Student: The target is a class I SAM-dependent DNA methyltransferase from unclassified Saccharopolyspora.

Target sequence: MRDFAESSRREQAAAFDTIGGAYDAAFGQREAQLAAGEWLAGALPQRARVLDLGCGTGLPTAAQLVDAGFDVTGVDISAEMLRLARGNVPEADLHRRDMLTLRPDGADGLGRFDAATAFFSLLMLSRAEIAEMLATLGRLLVPGGLLALSMVEMDQDYQQVSFLGSEIRVSGYPRQELSRMLEPARFTILEDHVVAYQPTDTSTGAEPEMQHYLRCRRD

Starting nanobody: QVQLQESGGGLVQAGGSLRLSCAAAGRTSSIRLMGWFRQAPGKEREFVGTMYVRWGITYYADSVKGRFIISRDNAKNTVYLQMNSLKPEDTAVYYCAARSGRRRSVLSLDYWGQGTQVTVSS

Predicted structure:
């Protein structure tokens, strides 16, 4: 199981190495994502430790968090995304790492965080792995720590799709199903909404989608 | 130590477009955010939109999303507000604002222009 999961994650990383900056061009208007980051900026002290899961090119979220004065750690499995992120947000502590391997303690532990962001990054995992990652986030956050999470609303488990010219696998849940997963994972939902999103640049094949945003507090 | 000058205001019919400019002078290299606020008669000043100057990332109020576009000309230290599909309720004095320090909110600005009137007739 884990050997196949590692190989599959490497294939996903290779797809995003190919996509690179085309992602930002296709999804240029990120108001709901920026609003969630603004929520964190208003709720946390300066130098709060914030983890950006699947940080991509560092835009817009790691940039927003660094500008707010946070101590930002970003993780992504794509080498090309992180190369772009180091250019965009050199202030962030950036790691090429599988998010499922993250832990607070031990030799390669990252400590605990006051908040985490996971914007359209967990969908690259299977549903079983998403459930595991939510539990991992509970361990990575301090009690009372904040989580800003977004997913594309769908009813799929690790389904192959074409995305920006590459083949990737994605998972997602109907809105109510995802929301019901948070309390068993020891999160209190503070805000839960869905937005209709229209891509700003459709030349790369990006399509309209429904985006589910959750703002949570770790119990 | 930053001065802001708005221009481009005027009268326009509903459904029309208008572009505002905001030129920055002084210690412009320290500017982290530039953006736009507006104040209609008898109302409080309201947020319109901002840009994180370093990255060009824009953030808009719900009331103007999809109609207003902030852009910049870094060579001239100028940001623009392209206002499309204008409505009578967009009538206001529009203020350019900038922030040079780190703040918790895009709403917390250090420097303000004098304002430019935009009037949208029905």
């Amino acid at each position: 199981m884990r050997d196949f999961a590692e190989s599959s994650r490497r294939e996903q990383a290779a797809a995003f190495d190919t996509i690179g900056g085309a992602y930002d061009a296709a999804f240029g208007q990120r108001e709901a994502q920026l609003a969630a980051g603004e929520w964190l900026a208003g709720a946390l002290p300066q130098r709060a430790r914030v983890l950006d899961l699947g940080c991509g090119t560092g835009l817009p979220t790691a940039a927003q968090l660094v500008d707010a004065g946070f101590d930002v750690t970003g993780v992504d499995i794509s080498a090309e995304m992180l190369r772009l992120a180091r250019g965009n947000v050199p202030e962030a502590d950036l790691h090429r790492r599988d998010m499922l391997t993250l832990r607070p303690d031990g030799a390669d532990g990252l400590g605990r965080f006051d908040a985490a962001t996971a914007f359209f990054s967990l969908l690259m995992l299977s549903r079983a792995e998403i459930a595991e990652m939510l539990a991992t986030l509970g361990r990575l956050l301090v009690p009372g720590g904040l989580l800003a999470l977004s997913m594309v609303e769908m009813d799929q488990d690790y389904q192959q799709v074409s995305f920006l010219g590459s083949e990737i696998r994605v998972s997602g849940y109907p809105r109510q199903e995802l929301s019901r997963m948070l309390e068993p994972a020891r999160f209190t939902i503070l805000e839960d909404h869905v937005v209709a999103y229209q891509p700003t640049d459709t030349s790369t094949g990006a399509e309209p989608e429904m985006q589910h945003y959750l703002r949570c507090r770790r119990d | 130590q930053v001065q802001l000058q708005e221009s481009g205001g005027g009268l326009v019919q509903a459904g029309g477009s208008l572009r505002l400019s905001c030129a920055a002078a002084g210690r412009t290299s320290s500017i982290r955010l530039m953006g736009w606020f507006r104040q209609a008669p008898g109302k409080e000043r309201e947020f319109v939109g901002t840009m994180y100057v370093r990255w060009g990332i824009t953030y808009y109020a719900d009331s103007v999303k999809g109609r207003f576009i902030i852009s910049r000309d870094n060579a001239k230290n100028t940001v623009y507000l392209q206002m499309n599909s204008l409505k009578p309720e967009d009538t206001a004095v529009y203020y350019c604002a900038a922030r040079s320090g780190r703040r918790r909110s895009v709403l917390s600005l250090d420097y303000w222009g004098q304002g430019t009137q935009v009037t949208v007739s029905s």

Tutor: Every structure and outcome here comes from prediction, with no measured affinity behind it.

Student: How does the first trial, R104G/V106Y in the binder's CDR3, fare?

Tutor: It is predicted to bind worse than the start. Glycine loses R104's contact with target A41 and its hydrogen bond to target L44's backbone. Y106 still lies against target E38, but without V106's backbone hydrogen bond. Either substitution could be responsible.

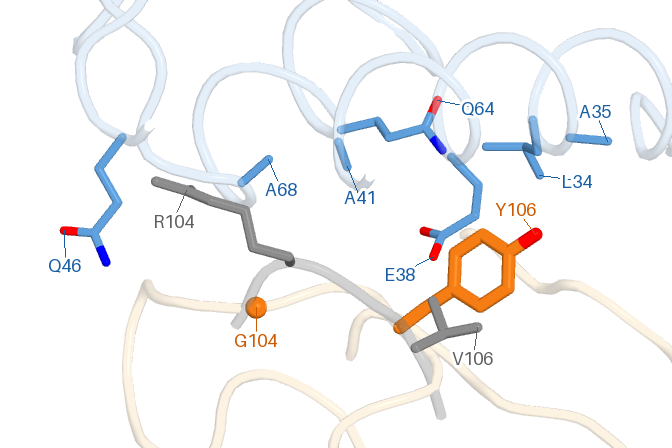
R104G/V106Y near target E38 and A41, with old side chains gray, new ones orange and target residues blue. Here and below, any dashes link polar atoms that lie close in one sampled model; the discussion ignores those that don't recur across predictions.

Student: What about Y52K/R104I?

Tutor: It is far inferior by the score. Originally Y52, in CDR2, rests against target D67, and R104 against target A41. The variant cannot be placed reliably, so its contacts are unknown and neither substitution can be singled out.

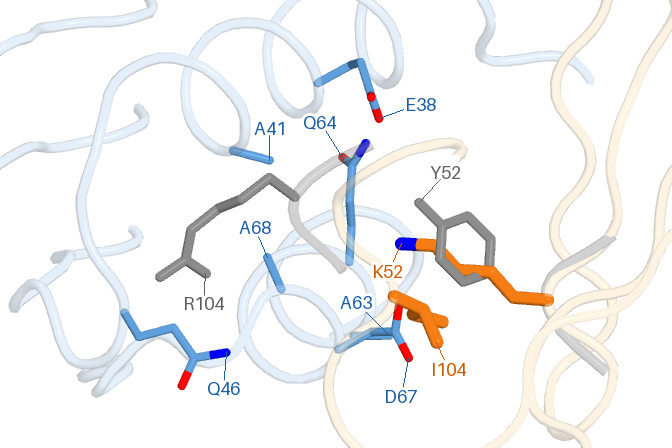
Y52K/R104I overlaid on the earlier pose, near target A41 and D67.

Student: And R54H, in CDR2?

Tutor: Predicted binding is far worse. R54 forms a salt bridge with target E91, whereas the histidine variant has no dependable binding mode. Shorter and mostly uncharged, histidine probably cannot replace that pairing.

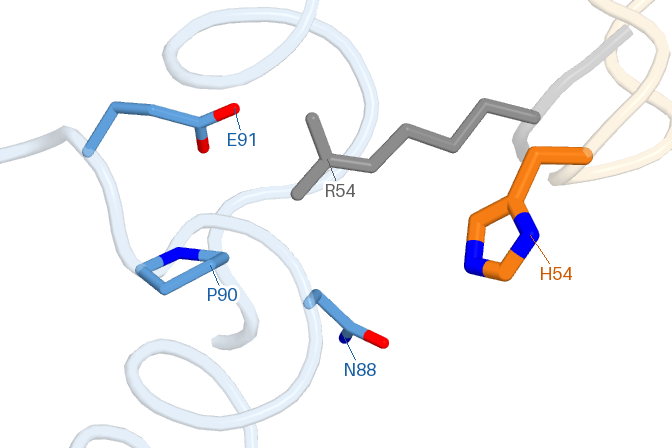
R54H beside target N88, P90 and E91.

Student: How does R54T compare?

Tutor: It too is far inferior to the start by the score, and its placement is uncertain. Threonine can form hydrogen bonds, but apparently polarity without arginine's reach and charge is insufficient near target E91.

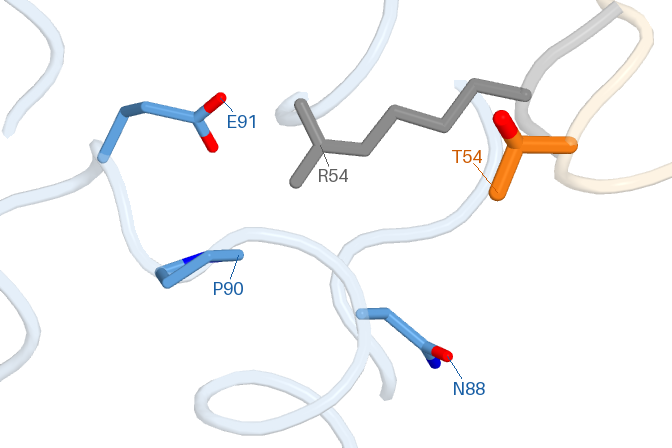
R54T beside target N88, P90 and E91.

Student: What does R99H do in CDR3?

Tutor: The score is about unchanged, so the start remains the current lead. Histidine gives up R99's salt bridge to target D67 and finds no stable contact. Binder R32, already paired with D67, adds a hydrogen bond to its backbone, which may compensate.

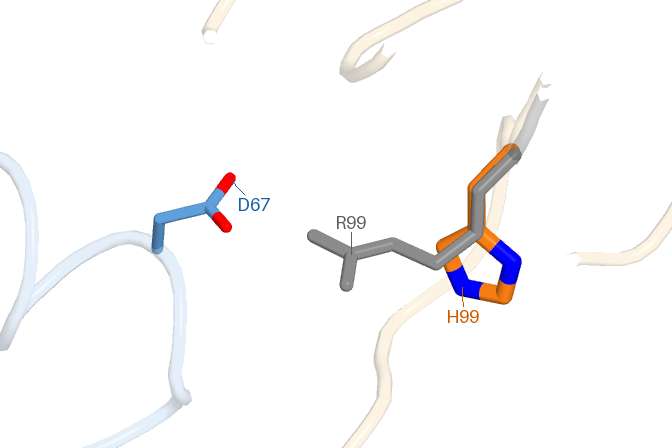
R99H near target D67.

Student: What about Y59R/S105G, spanning CDR2 and CDR3?

Tutor: It is predicted to bind about as well, and is not kept. Y59 lies against target L34 and A35; arginine keeps L34 and forms salt bridges to target E31 and E38. Binder R103 also pairs with E38, but the hydrogen bonds to it from binder S105 and V106 disappear. Gains and losses may cancel.

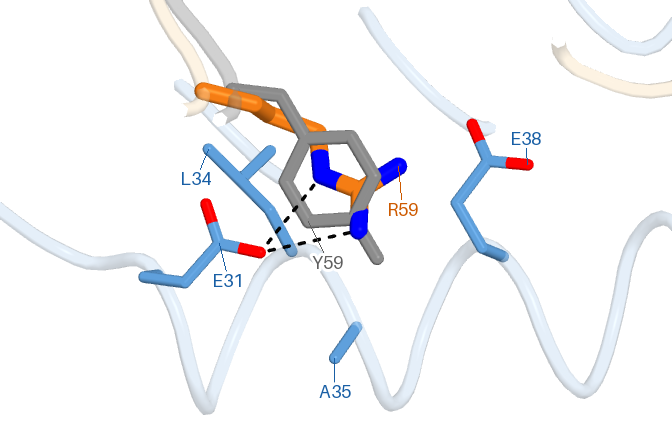
Y59R among target E31, L34, A35 and E38.

Student: And W55G, in CDR2?

Tutor: By the score, it is far inferior. W55 covers target L59, A63 and D67 and hydrogen-bonds to target N88's backbone. Glycine has no side chain for either job, which plausibly explains why no reliable complex emerges.

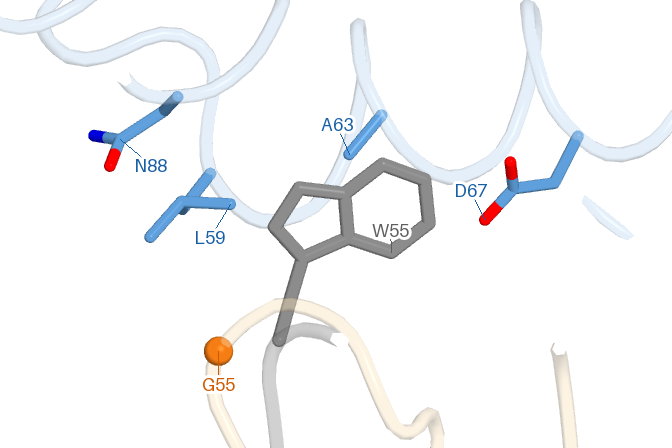
W55G near target L59, A63, D67 and N88.

Student: What happens with I57F, in the same loop?

Tutor: It is predicted to bind worse. I57 touches target L34 and P60; phenylalanine keeps both and adds L59 and A63. Those contacts don't explain the decline, though the rigid ring may fit less comfortably.

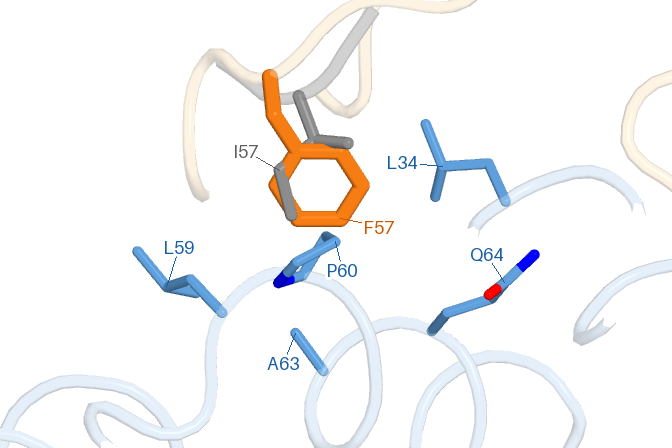
I57F among target L34, L59, P60 and A63.

Student: How about R32N, in CDR1?

Tutor: It is superior by the score and becomes the current lead. The salt bridge to target D67 becomes a hydrogen bond, and binder R102 gains a salt bridge to target E91. With binder R99 already paired to D67, a small neutral partner may suit that spot better than another positive charge.

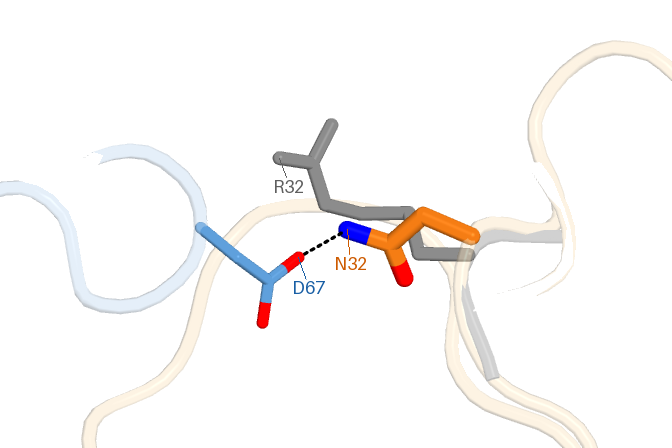
R32N beside target D67.

Student: What does R54L/R104K do on top of that?

Tutor: Predicted binding becomes far worse, with no trustworthy placement. In the current lead, R54 bonds to target E91 and the N88 backbone, while R104 touches target A41. Lysine conserves charge, so leucine is the likelier culprit, but this trial cannot separate them.

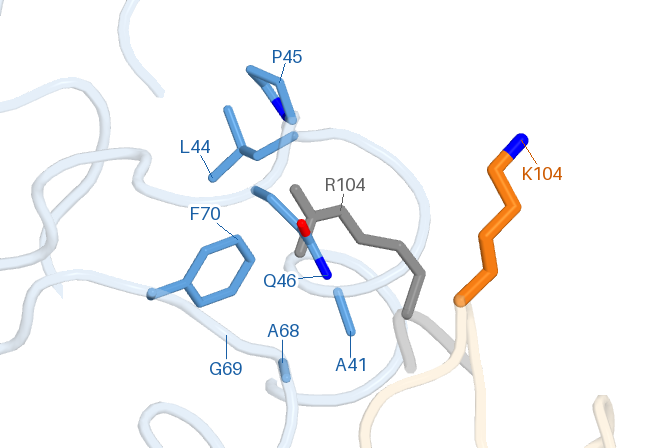
R104K overlaid on the earlier pose, near target A41, L44 and Q46.

Student: And R102P/L109I, both in CDR3?

Tutor: The pair is predicted to bind better and joins R32N in the current lead. R102 touches target V66 and D67 and pairs with E91, while proline only grazes target Q46. Neither residue at 109 holds a stable contact. The contacts don't explain the gain; proline might stiffen the loop usefully, but neither substitution is tested alone.

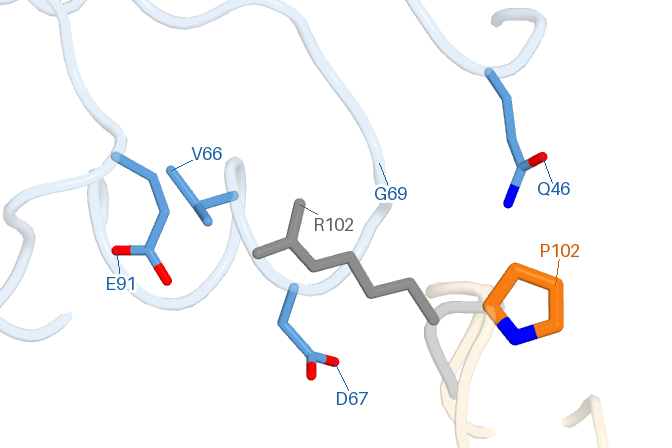
R102P near target Q46, V66, D67 and E91.

Student: What about W55N?

Tutor: It is far inferior by the score, with no dependable binding mode. Asparagine could in principle donate a hydrogen bond to target N88, but cannot cover target L59 and A63 as tryptophan does. Together with W55G, this suggests the large ring matters.

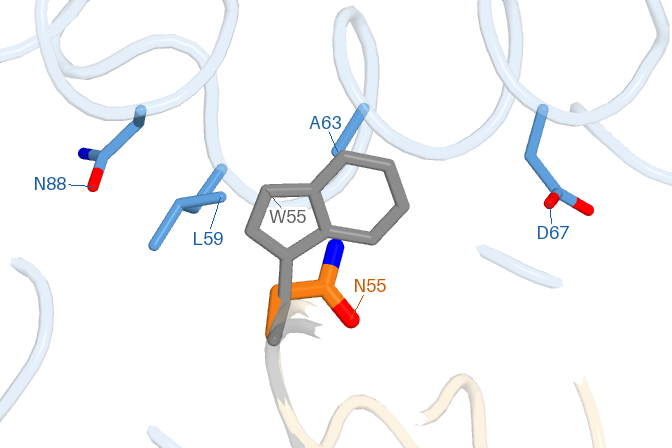
W55N overlaid on the earlier pose, near target L59, A63 and N88.

Student: How does R54G/T58R fare in CDR2?

Tutor: It is predicted to bind far worse and cannot be positioned reliably. Glycine removes the side chain that holds target N88 and E91. T58 only brushes target E31 and L34, and an arginine there apparently offers no rescue.

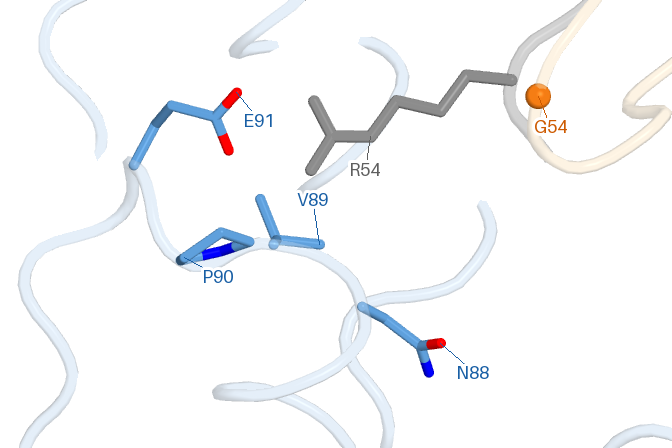
R54G overlaid on the earlier pose, near target N88 and E91.

Student: And R99Y?

Tutor: The score rates it far inferior. Tyrosine loses the salt bridge to target D67 and makes no lasting contact. Binder Y52 gains hydrogen bonds to target E38 and Q64, but those from binder R54 to N88 and binder S105 to E38 vanish. The contrast with R99H may reflect tyrosine's bulk, or the absence of R32 to compensate.

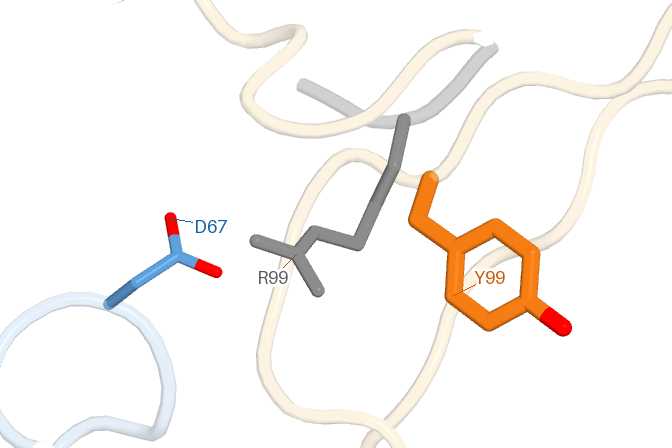
R99Y near target D67.

Student: What does R54L do alone?

Tutor: It is predicted to bind far worse, again without a reliable placement, so R104K is not needed for such a loss. Leucine's nonpolar side chain can supply neither the salt bridge to target E91 nor the hydrogen bond to target N88.

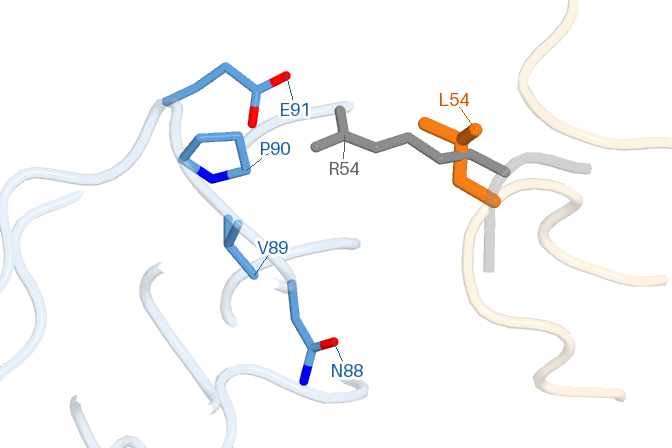
R54L beside target N88, V89, P90 and E91.

Student: And R104G alone?

Tutor: It is far superior by the score and enters the current lead. By now R104 only skims target Q46, D67 and A68, whereas glycine forms a backbone-to-backbone hydrogen bond with A68. Binder Y52 gains a hydrogen bond to target Q64 and binder S105 meets A41, though W55 leaves target D67.

Glycine's flexibility probably lets the loop settle closer. The first trial may differ because it includes V106Y, or because R104 has more contacts to lose in the starting loop.

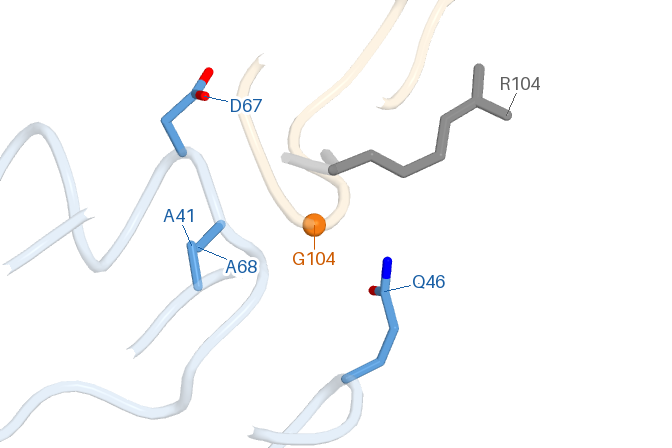
R104G near target A41, Q46, D67 and A68.

Student: What about R99Y/P102L?

Tutor: Predicted binding is far worse, and the variant's placement is uncertain. In the current lead, R99 holds target D67 by a salt bridge and a hydrogen bond to its backbone, and P102 rests against it. R99Y is suspect from its earlier trial, but P102L may contribute.

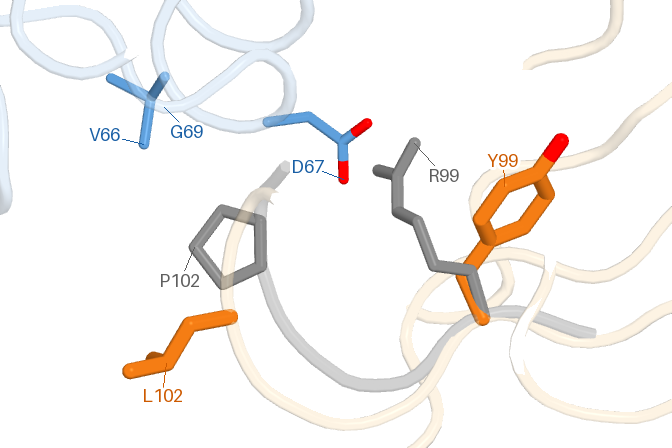
R99Y/P102L overlaid on the earlier pose, near target V66, D67 and G69.

Student: Which design is best overall?

Tutor: The one carrying R32N/R102P/R104G/L109I, which is predicted to bind far better than the start.

Its sequence: QVQLQESGGGLVQAGGSLRLSCAAAGRTSSINLMGWFRQAPGKEREFVGTMYVRWGITYYADSVKGRFIISRDNAKNTVYLQMNSLKPEDTAVYYCAARSGPRGSVLSIDYWGQGTQVTVSS

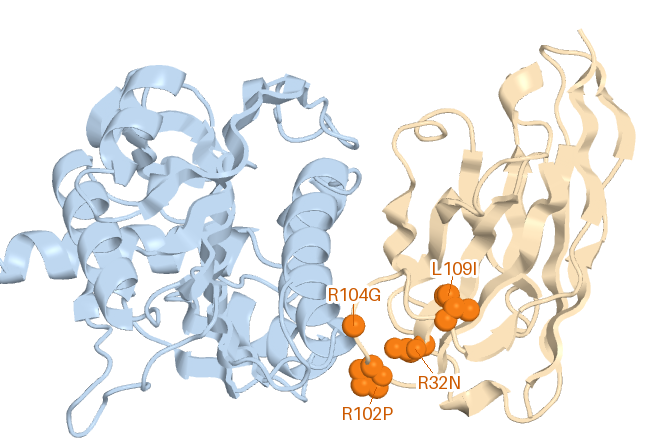
The final complex, with the target pale blue, the binder pale orange and side chains that differ from the start as orange spheres.

Student: What does this target want from a binder?

Tutor: In CDR2, the predictions favor long, positive R54 for target E91 and N88, and W55's broad ring over target L59 and A63. Isoleucine is preferred to phenylalanine at 57, against target L34 and P60, with binder Y52 and Y59 covering nearby helical surface.

Around target D67, they favor neutral, polar N32 alongside charged R99. CDR3 does best with P102, introduced together with I109, and with G104 bringing its backbone to target A68, while S105 and V106 hydrogen-bond to target E38.

The predictions argue against replacing R54, shrinking W55 or putting tyrosine at 99, and against assuming that extra contacts alone make a better design.